The starting design is a 93-residue minibinder that lays its β-strands against those of its target, an AsnC/Lrp ligand binding domain-containing transcription regulator from unclassified Theionarchaea.

Target sequence: MECDKMTRAYVLINSKSPELDILTSKIRKIGGIVDVYAVYGSYDIILELEAKNLRKLRDKIIEIRELEDIGETKTLIQMERGEEDNFEEALQ

Starting binder: GSAYTAKRVRFPAEDGISFTLLLFKDEDGEILALAKAVRPDNPEDSSHANLEVEDGRLRKNSFAEGKLKPRLRDFVRRNRKALAAAVRKFRNQ

Structure prediction before any mutation:
């Protein structure tokens, strides 16, 4: 039984607003947020999150996408247990 | 959609601080690299840095404000070769 480990994901986020501090504060209030990184390049924010399982993880990602000022997102989900440090893009 | 991949590379902890390198690659093979320092027992004590790798070397680093910024800066300086090597390995995967 492998249900005692959390599933981790990264969400790459573009903000519709220049007020990144406000957006990151809203994101941090969502349960299961490990950390939030302001970045430069093609995206504005990288979100690190974890959940009990894939279904819970997807629920969290939906909650994030419903926040005001979230633009385009890409989600990278932890691979099988044996590849805990590797992540691939998930279908939306 | 675009195929993105990511990898988390763990480094030995120091003084109760966890150090990791986060790597993200887009479909064109361009790499975004972040170094992270955090105290697991007080996660608000954290810092991260955007690392720029050019010609196989760490060139320009941008450190976010945070209580662990001096520790993260020192970590990056001491581990420049290992960090660059990890980026090169990820680029070739």

The binder's first strand pairs with the target's C-terminal strand, with backbone hydrogen bonds from Y4, A6 and R8 to target E89, F87 and D85. Binder L22, F24, L32 and L34 cover a hydrophobic patch that includes target Y10, Y37, V39 and I46. Binder K36 forms salt bridges with target D35 and E48, while binder H48 and N50 lie along target Y37 to Y40.

All structures and outcomes here are computed rather than measured, with each effect drawn from a comparison of predicted interfaces. Each trial mutates the template, meaning the best design so far.

How is binding affected by T5L? Hardly at all, in the prediction, so the template stays. Threonine only grazes target L76, F87 and E88. Leucine rests against L76, but the pose shifts and binder Y4 leaves target L12 and Y43, which may cancel any gain.

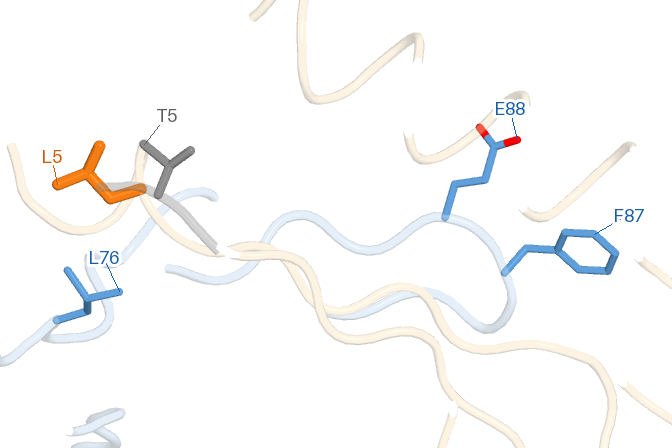
T5L beside target L76, F87 and E88, with the old side chain gray, the new one orange and target residues blue. Each close-up shows one of several predicted models, with close polar atoms joined by dashes; the description keeps to bonds found in a majority of the models.

What do A6E, R8Y and H48N together do to binding? They are predicted to impair it severely. In the template, A6 and R8 pair with target F87 and D85, and H48 lies against target Y37. The variant cannot be placed reliably, and no single mutation can be blamed.

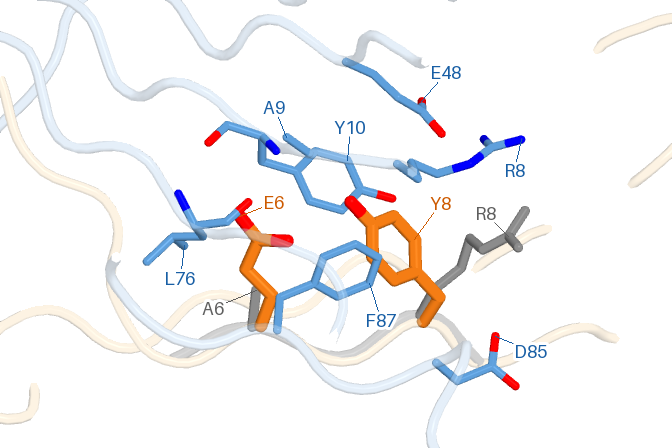
R8Y and A6E laid onto the template's pose, near target R8, Y10, D85 and F87.

Is H48Y good or bad for binding? Very good, by prediction, and the variant becomes the template. Both histidine and tyrosine sit against target Y37 and hydrogen-bond to the backbone of target A38. The larger ring may fit better, but the contacts alone do not explain the gain.

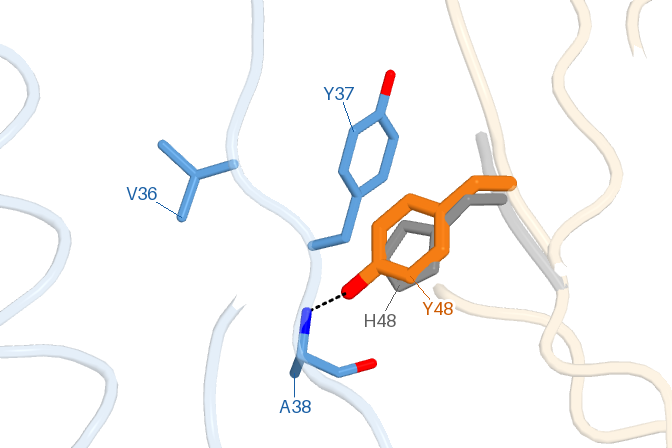
H48Y with target V36, Y37 and A38.

How does binding respond to V38A, Y48H and A86Q? Negatively, in the prediction. Binder position 38 has no steady contact either way, and Q86 only brushes target E84. The restored histidine still meets target Y37 but here lacks the bond to target A38. Given the previous trial, this reversal is the likeliest cause.

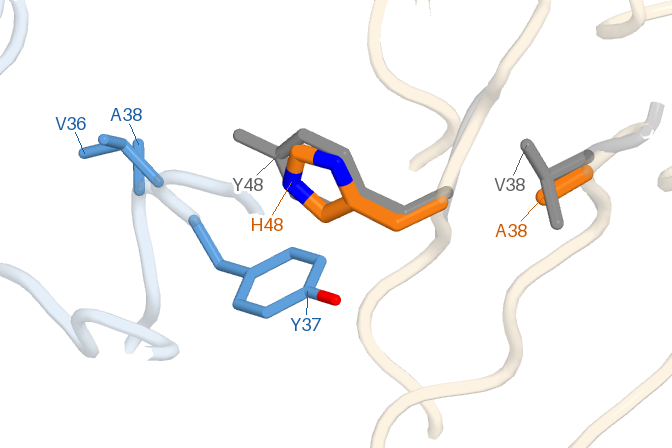
Y48H and V38A with target V36, Y37 and A38.

What does N50H do to binding? It greatly weakens predicted binding. In the template, asparagine hydrogen-bonds to the target's A38 backbone and touches Y40. Histidine touches target V39 and Y40 without that bond, and binder Y4 loses its bonds to target E89. These losses may account for the drop in this setting.

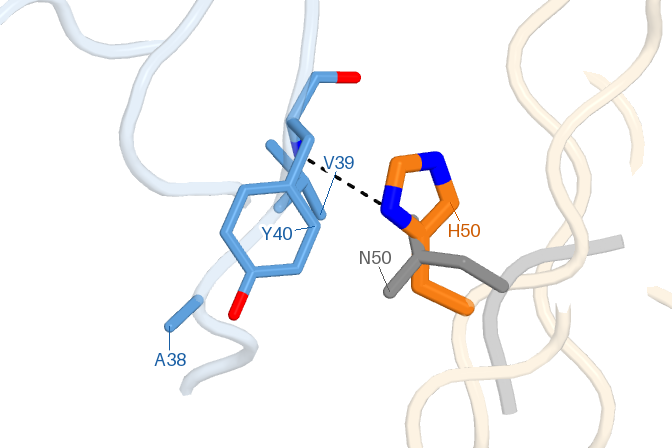
N50H with target A38, V39 and Y40.

Good or bad for binding: L34I? Bad, as modelled. Both side chains contact target Y37 and V39, and binder Y4 even gains a hydrogen bond to target Y43. The contacts leave the loss unexplained, though a β-branched side chain may fit less snugly.

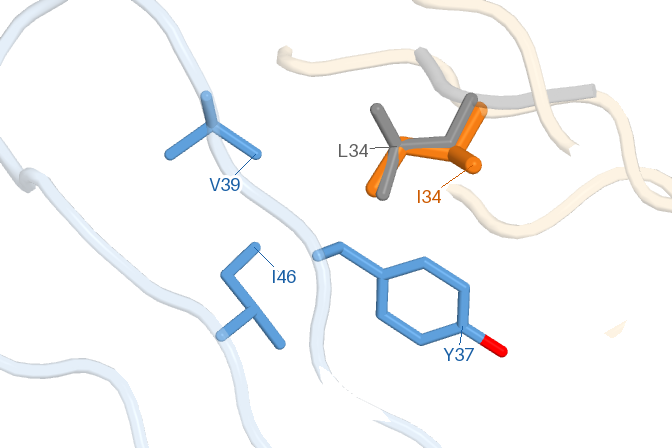
L34I with target Y37, V39 and I46.

How is binding affected by L22Q, E27F and L34F? Very negatively, in a prediction that yields no dependable pose. The leucines cover target Y10, Y37 and V39 in the template, while E27 has no steady contact. Polar glutamine and bulky phenylalanine could each disturb that hydrophobic patch.

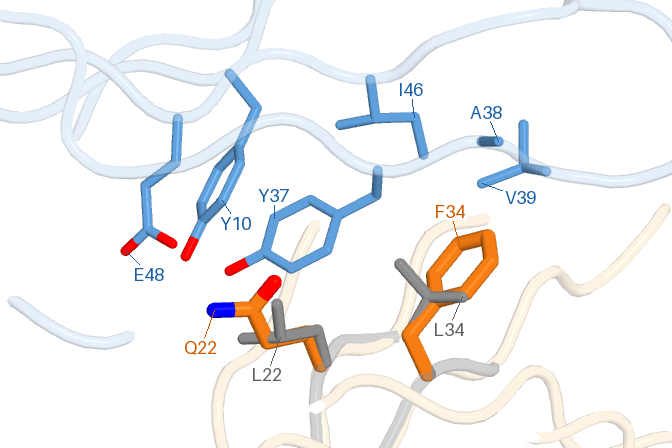
L34F and L22Q laid onto the template's pose, near target Y10, Y37 and V39.

What do Y4F, A6Q and R8N do to binding? They sharply impair it in the model. F4 keeps most of tyrosine's packing, Q6 meets target Y10 and L76, and N8 hydrogen-bonds to that Y10. However, the backbone bonds to target E89, F87 and D85 vanish, along with binder R8's salt bridge, suggesting that the paired strands have come apart.

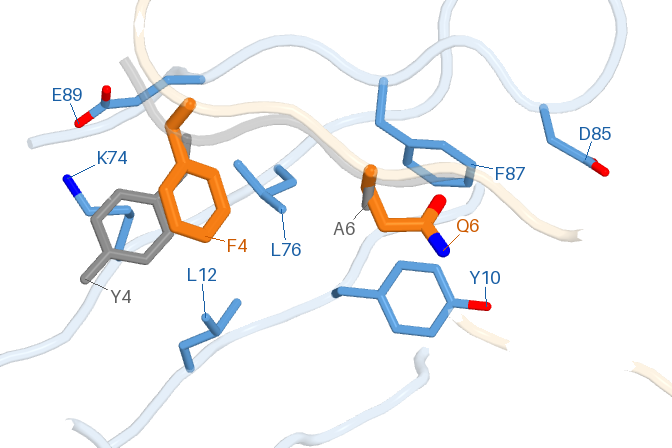
Y4F and A6Q with target Y10, L76, F87 and E89.

Is L22F good or bad for binding? The prediction is very bad. Leucine touches both target Y10 and Y37, whereas phenylalanine keeps only Y10. Binder Y4 and A6 also lose their backbone bonds to target E89 and F87, so the extra bulk may displace the neighboring strand.

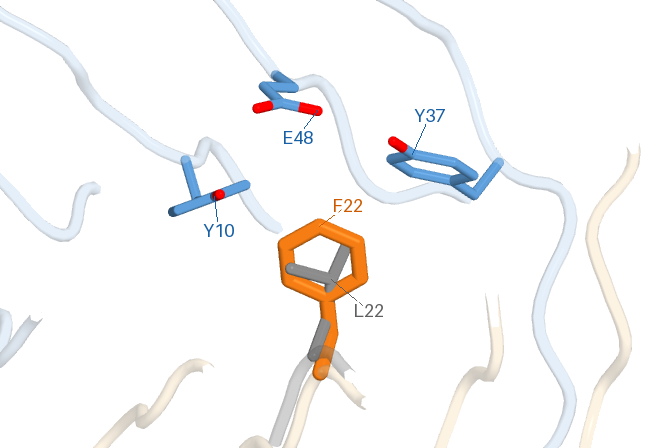
L22F with target Y10, Y37 and E48.

How does binding fare with Y4P, R8I and K36E? Far worse, by prediction, with no trustworthy pose. The mutations remove the ring lying on target L12, Y43, K74 and L76 and the charges paired with target D85, D35 and E48. Glutamate beside the last two could be repelled, though its share is not isolated.

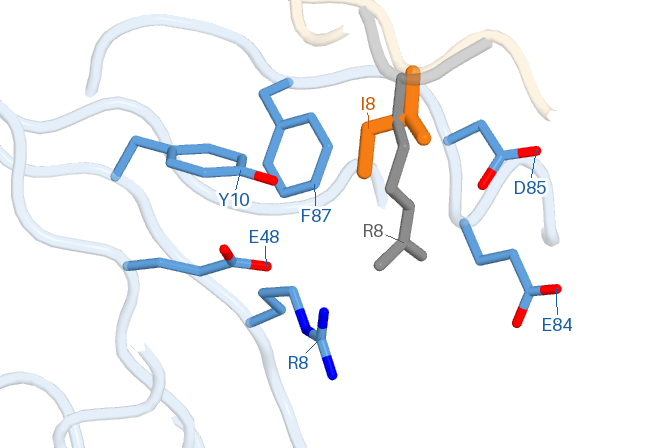
R8I laid onto the template's pose, near target R8, E48 and D85.

What does K7G do to binding? It cuts predicted binding steeply. Lysine only skims target D85 and N86, and glycine makes no steady contact. Yet binder R8 loses its backbone bond to target D85, and binder L32 leaves target V39 and I46. Flexible glycine probably loosens the first strand.

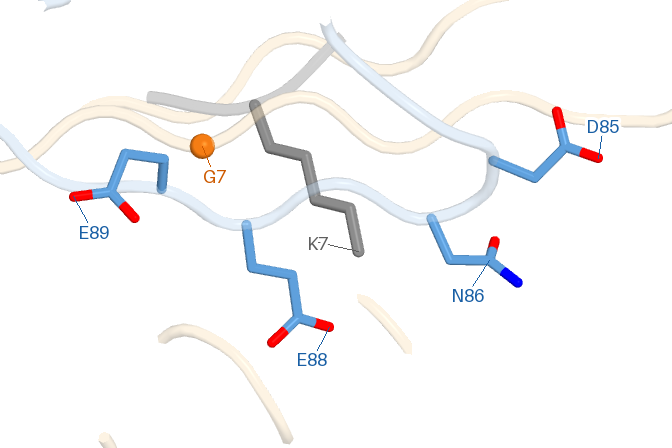
K7G with target D85, N86, E88 and E89.

Good or bad for binding: R8K? Very bad, as computed. Arginine lies against target D85 and forms a salt bridge with it. Lysine keeps the backbone bond there but turns its charge to target E48. Both sit near the target's own positive R8, so the difference may lie in arginine's side-chain hold on D85.

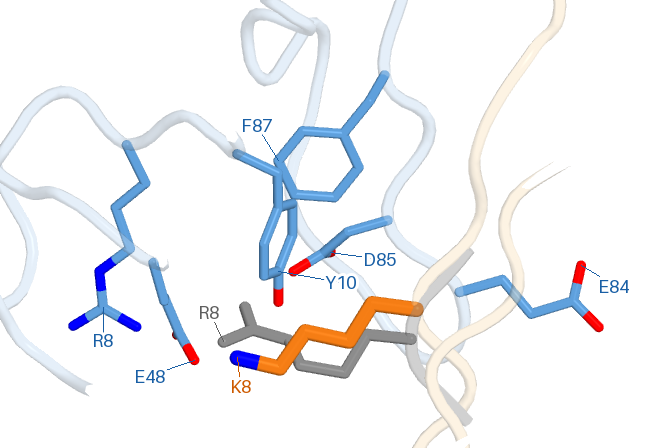
Binder R8K with target R8, E48, D85 and F87.

How is binding affected by K7E, R10K and E27Y? Very negatively, the model predicts. E7 gives up lysine's light contacts, K10 lacks arginine's salt bridge to target D85, and Y27 scarcely reaches target K74. The pose shifts, and binder Y4 loses its bonds to target E89. A less positive first strand may suit this acidic stretch poorly.

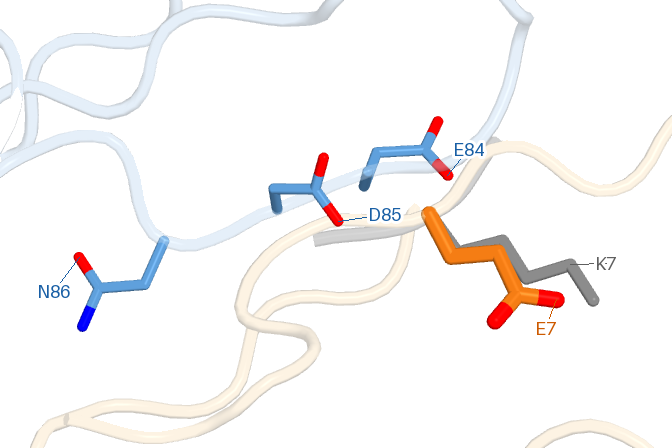
K7E with target E84, D85 and N86.

What do T5M, L34Y and N50M do to binding? They are expected to impair it greatly, and no reliable pose emerges. T5 has only faint contacts in the template, but L34 covers target Y37 and V39, and N50 bonds to target A38. Tyrosine may crowd the patch, and methionine cannot replace asparagine's side-chain hydrogen bonding.

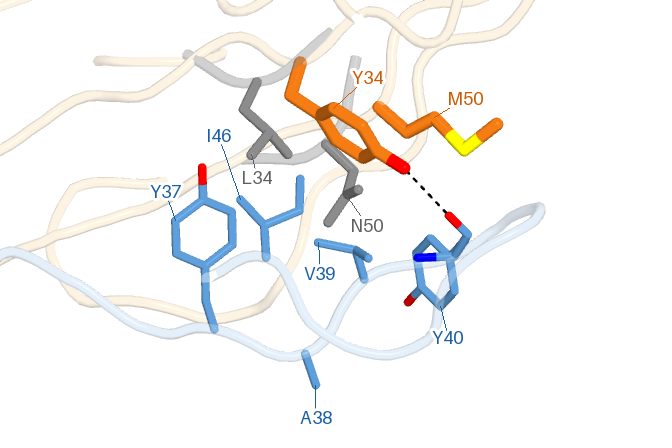
L34Y and N50M laid onto the template's pose, near target Y37, A38, V39 and Y40.

Are Y4P, K7L and N50H together good or bad for binding? Good, in the prediction, and all three enter the template. P4 lacks tyrosine's backbone bonds to target E89 but nestles against target L12, K74, L76 and E89. L7 trades lysine's faint contacts for packing against target E84 and N86, while binder V9 and R10 gain contacts with target E84 and G82.

H50, harmful alone, this time keeps the bond to target A38 as well as the contact with Y40. Its effect evidently depends on context, and no one mutation can take the credit.

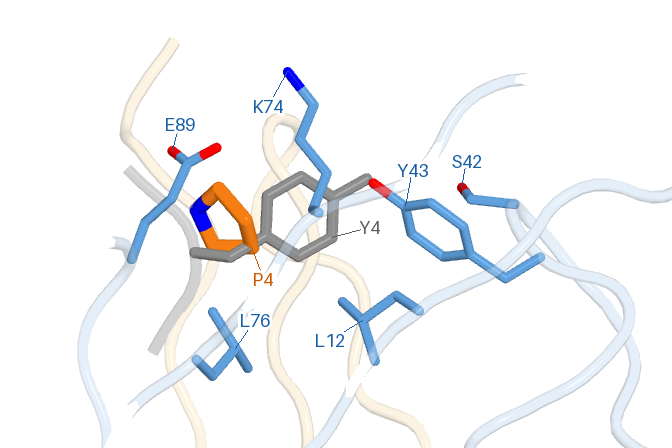
Y4P with target L12, Y43, K74, L76 and E89.

How does S62R affect binding? It makes little predicted difference and is not kept. Serine has no steady contact in this template, and arginine merely brushes target Y40. Binder R8 and D26 lose packing against target F87 and S42, apparently at little cost.

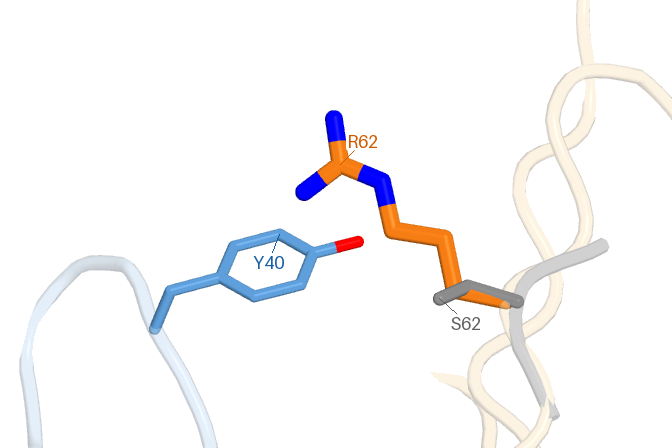
S62R with target Y40.

What does L7K do to binding? It leaves predicted binding about the same, so leucine stays. Lysine gives up target N86 but still lies against target E84 and adds a salt bridge to it, plausibly an even trade. Leucine thus seems unnecessary for the gain it arrived with.

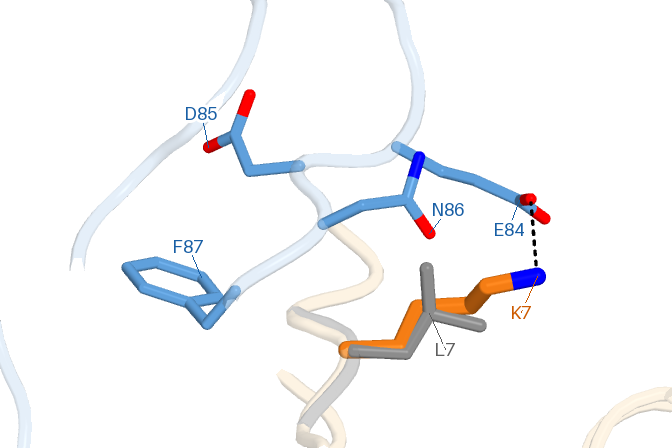
L7K with target E84, D85, N86 and F87.

The best design carries Y4P, K7L, H48Y and N50H. Its interface is modelled with confidence, and it is predicted to bind far better than the start.

Final binder: GSAPTALRVRFPAEDGISFTLLLFKDEDGEILALAKAVRPDNPEDSSYAHLEVEDGRLRKNSFAEGKLKPRLRDFVRRNRKALAAAVRKFRNQ

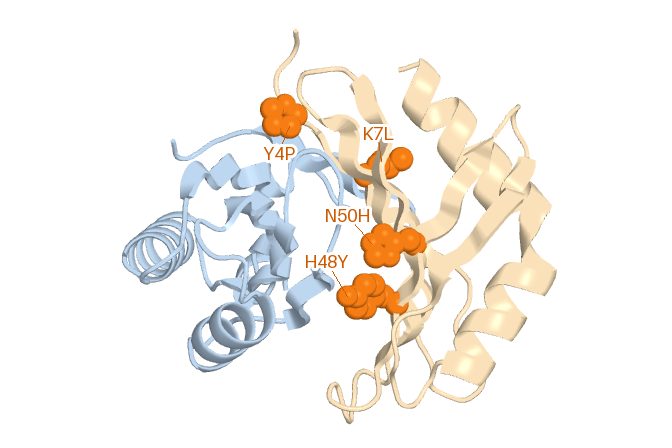
The final complex, with the target pale blue, the binder pale orange and side chains that differ from the start as orange spheres.

The predictions favor a binder whose first strand pairs with the target's acidic tail, through backbone bonds from positions 6, 8 and 10 to target F87, D85 and E83. They prefer arginine to lysine at binder position 8, and the best design keeps a small A6 and a second arginine at 10, with both arginines reaching target D85. Position 7 accepts leucine or lysine but disfavors glycine. Position 4 can cover target L12, K74 and L76 with tyrosine or, in suitable company, proline.

Over the target's hydrophobic patch, the predictions favor leucine at binder 22 and 34, with F24 alongside and K36 facing target D35 and E48. Tyrosine at binder 48 gives the clearest single predicted gain, and position 50 does best when its polar residue bonds to the target's A38 backbone. Binder positions 5 and 62 tolerate the single mutations tried. The predictions argue against extra bulk at 22, β-branching at 34 and combinations that unpair the first strand or strip positive charge from beside the target's acidic residues.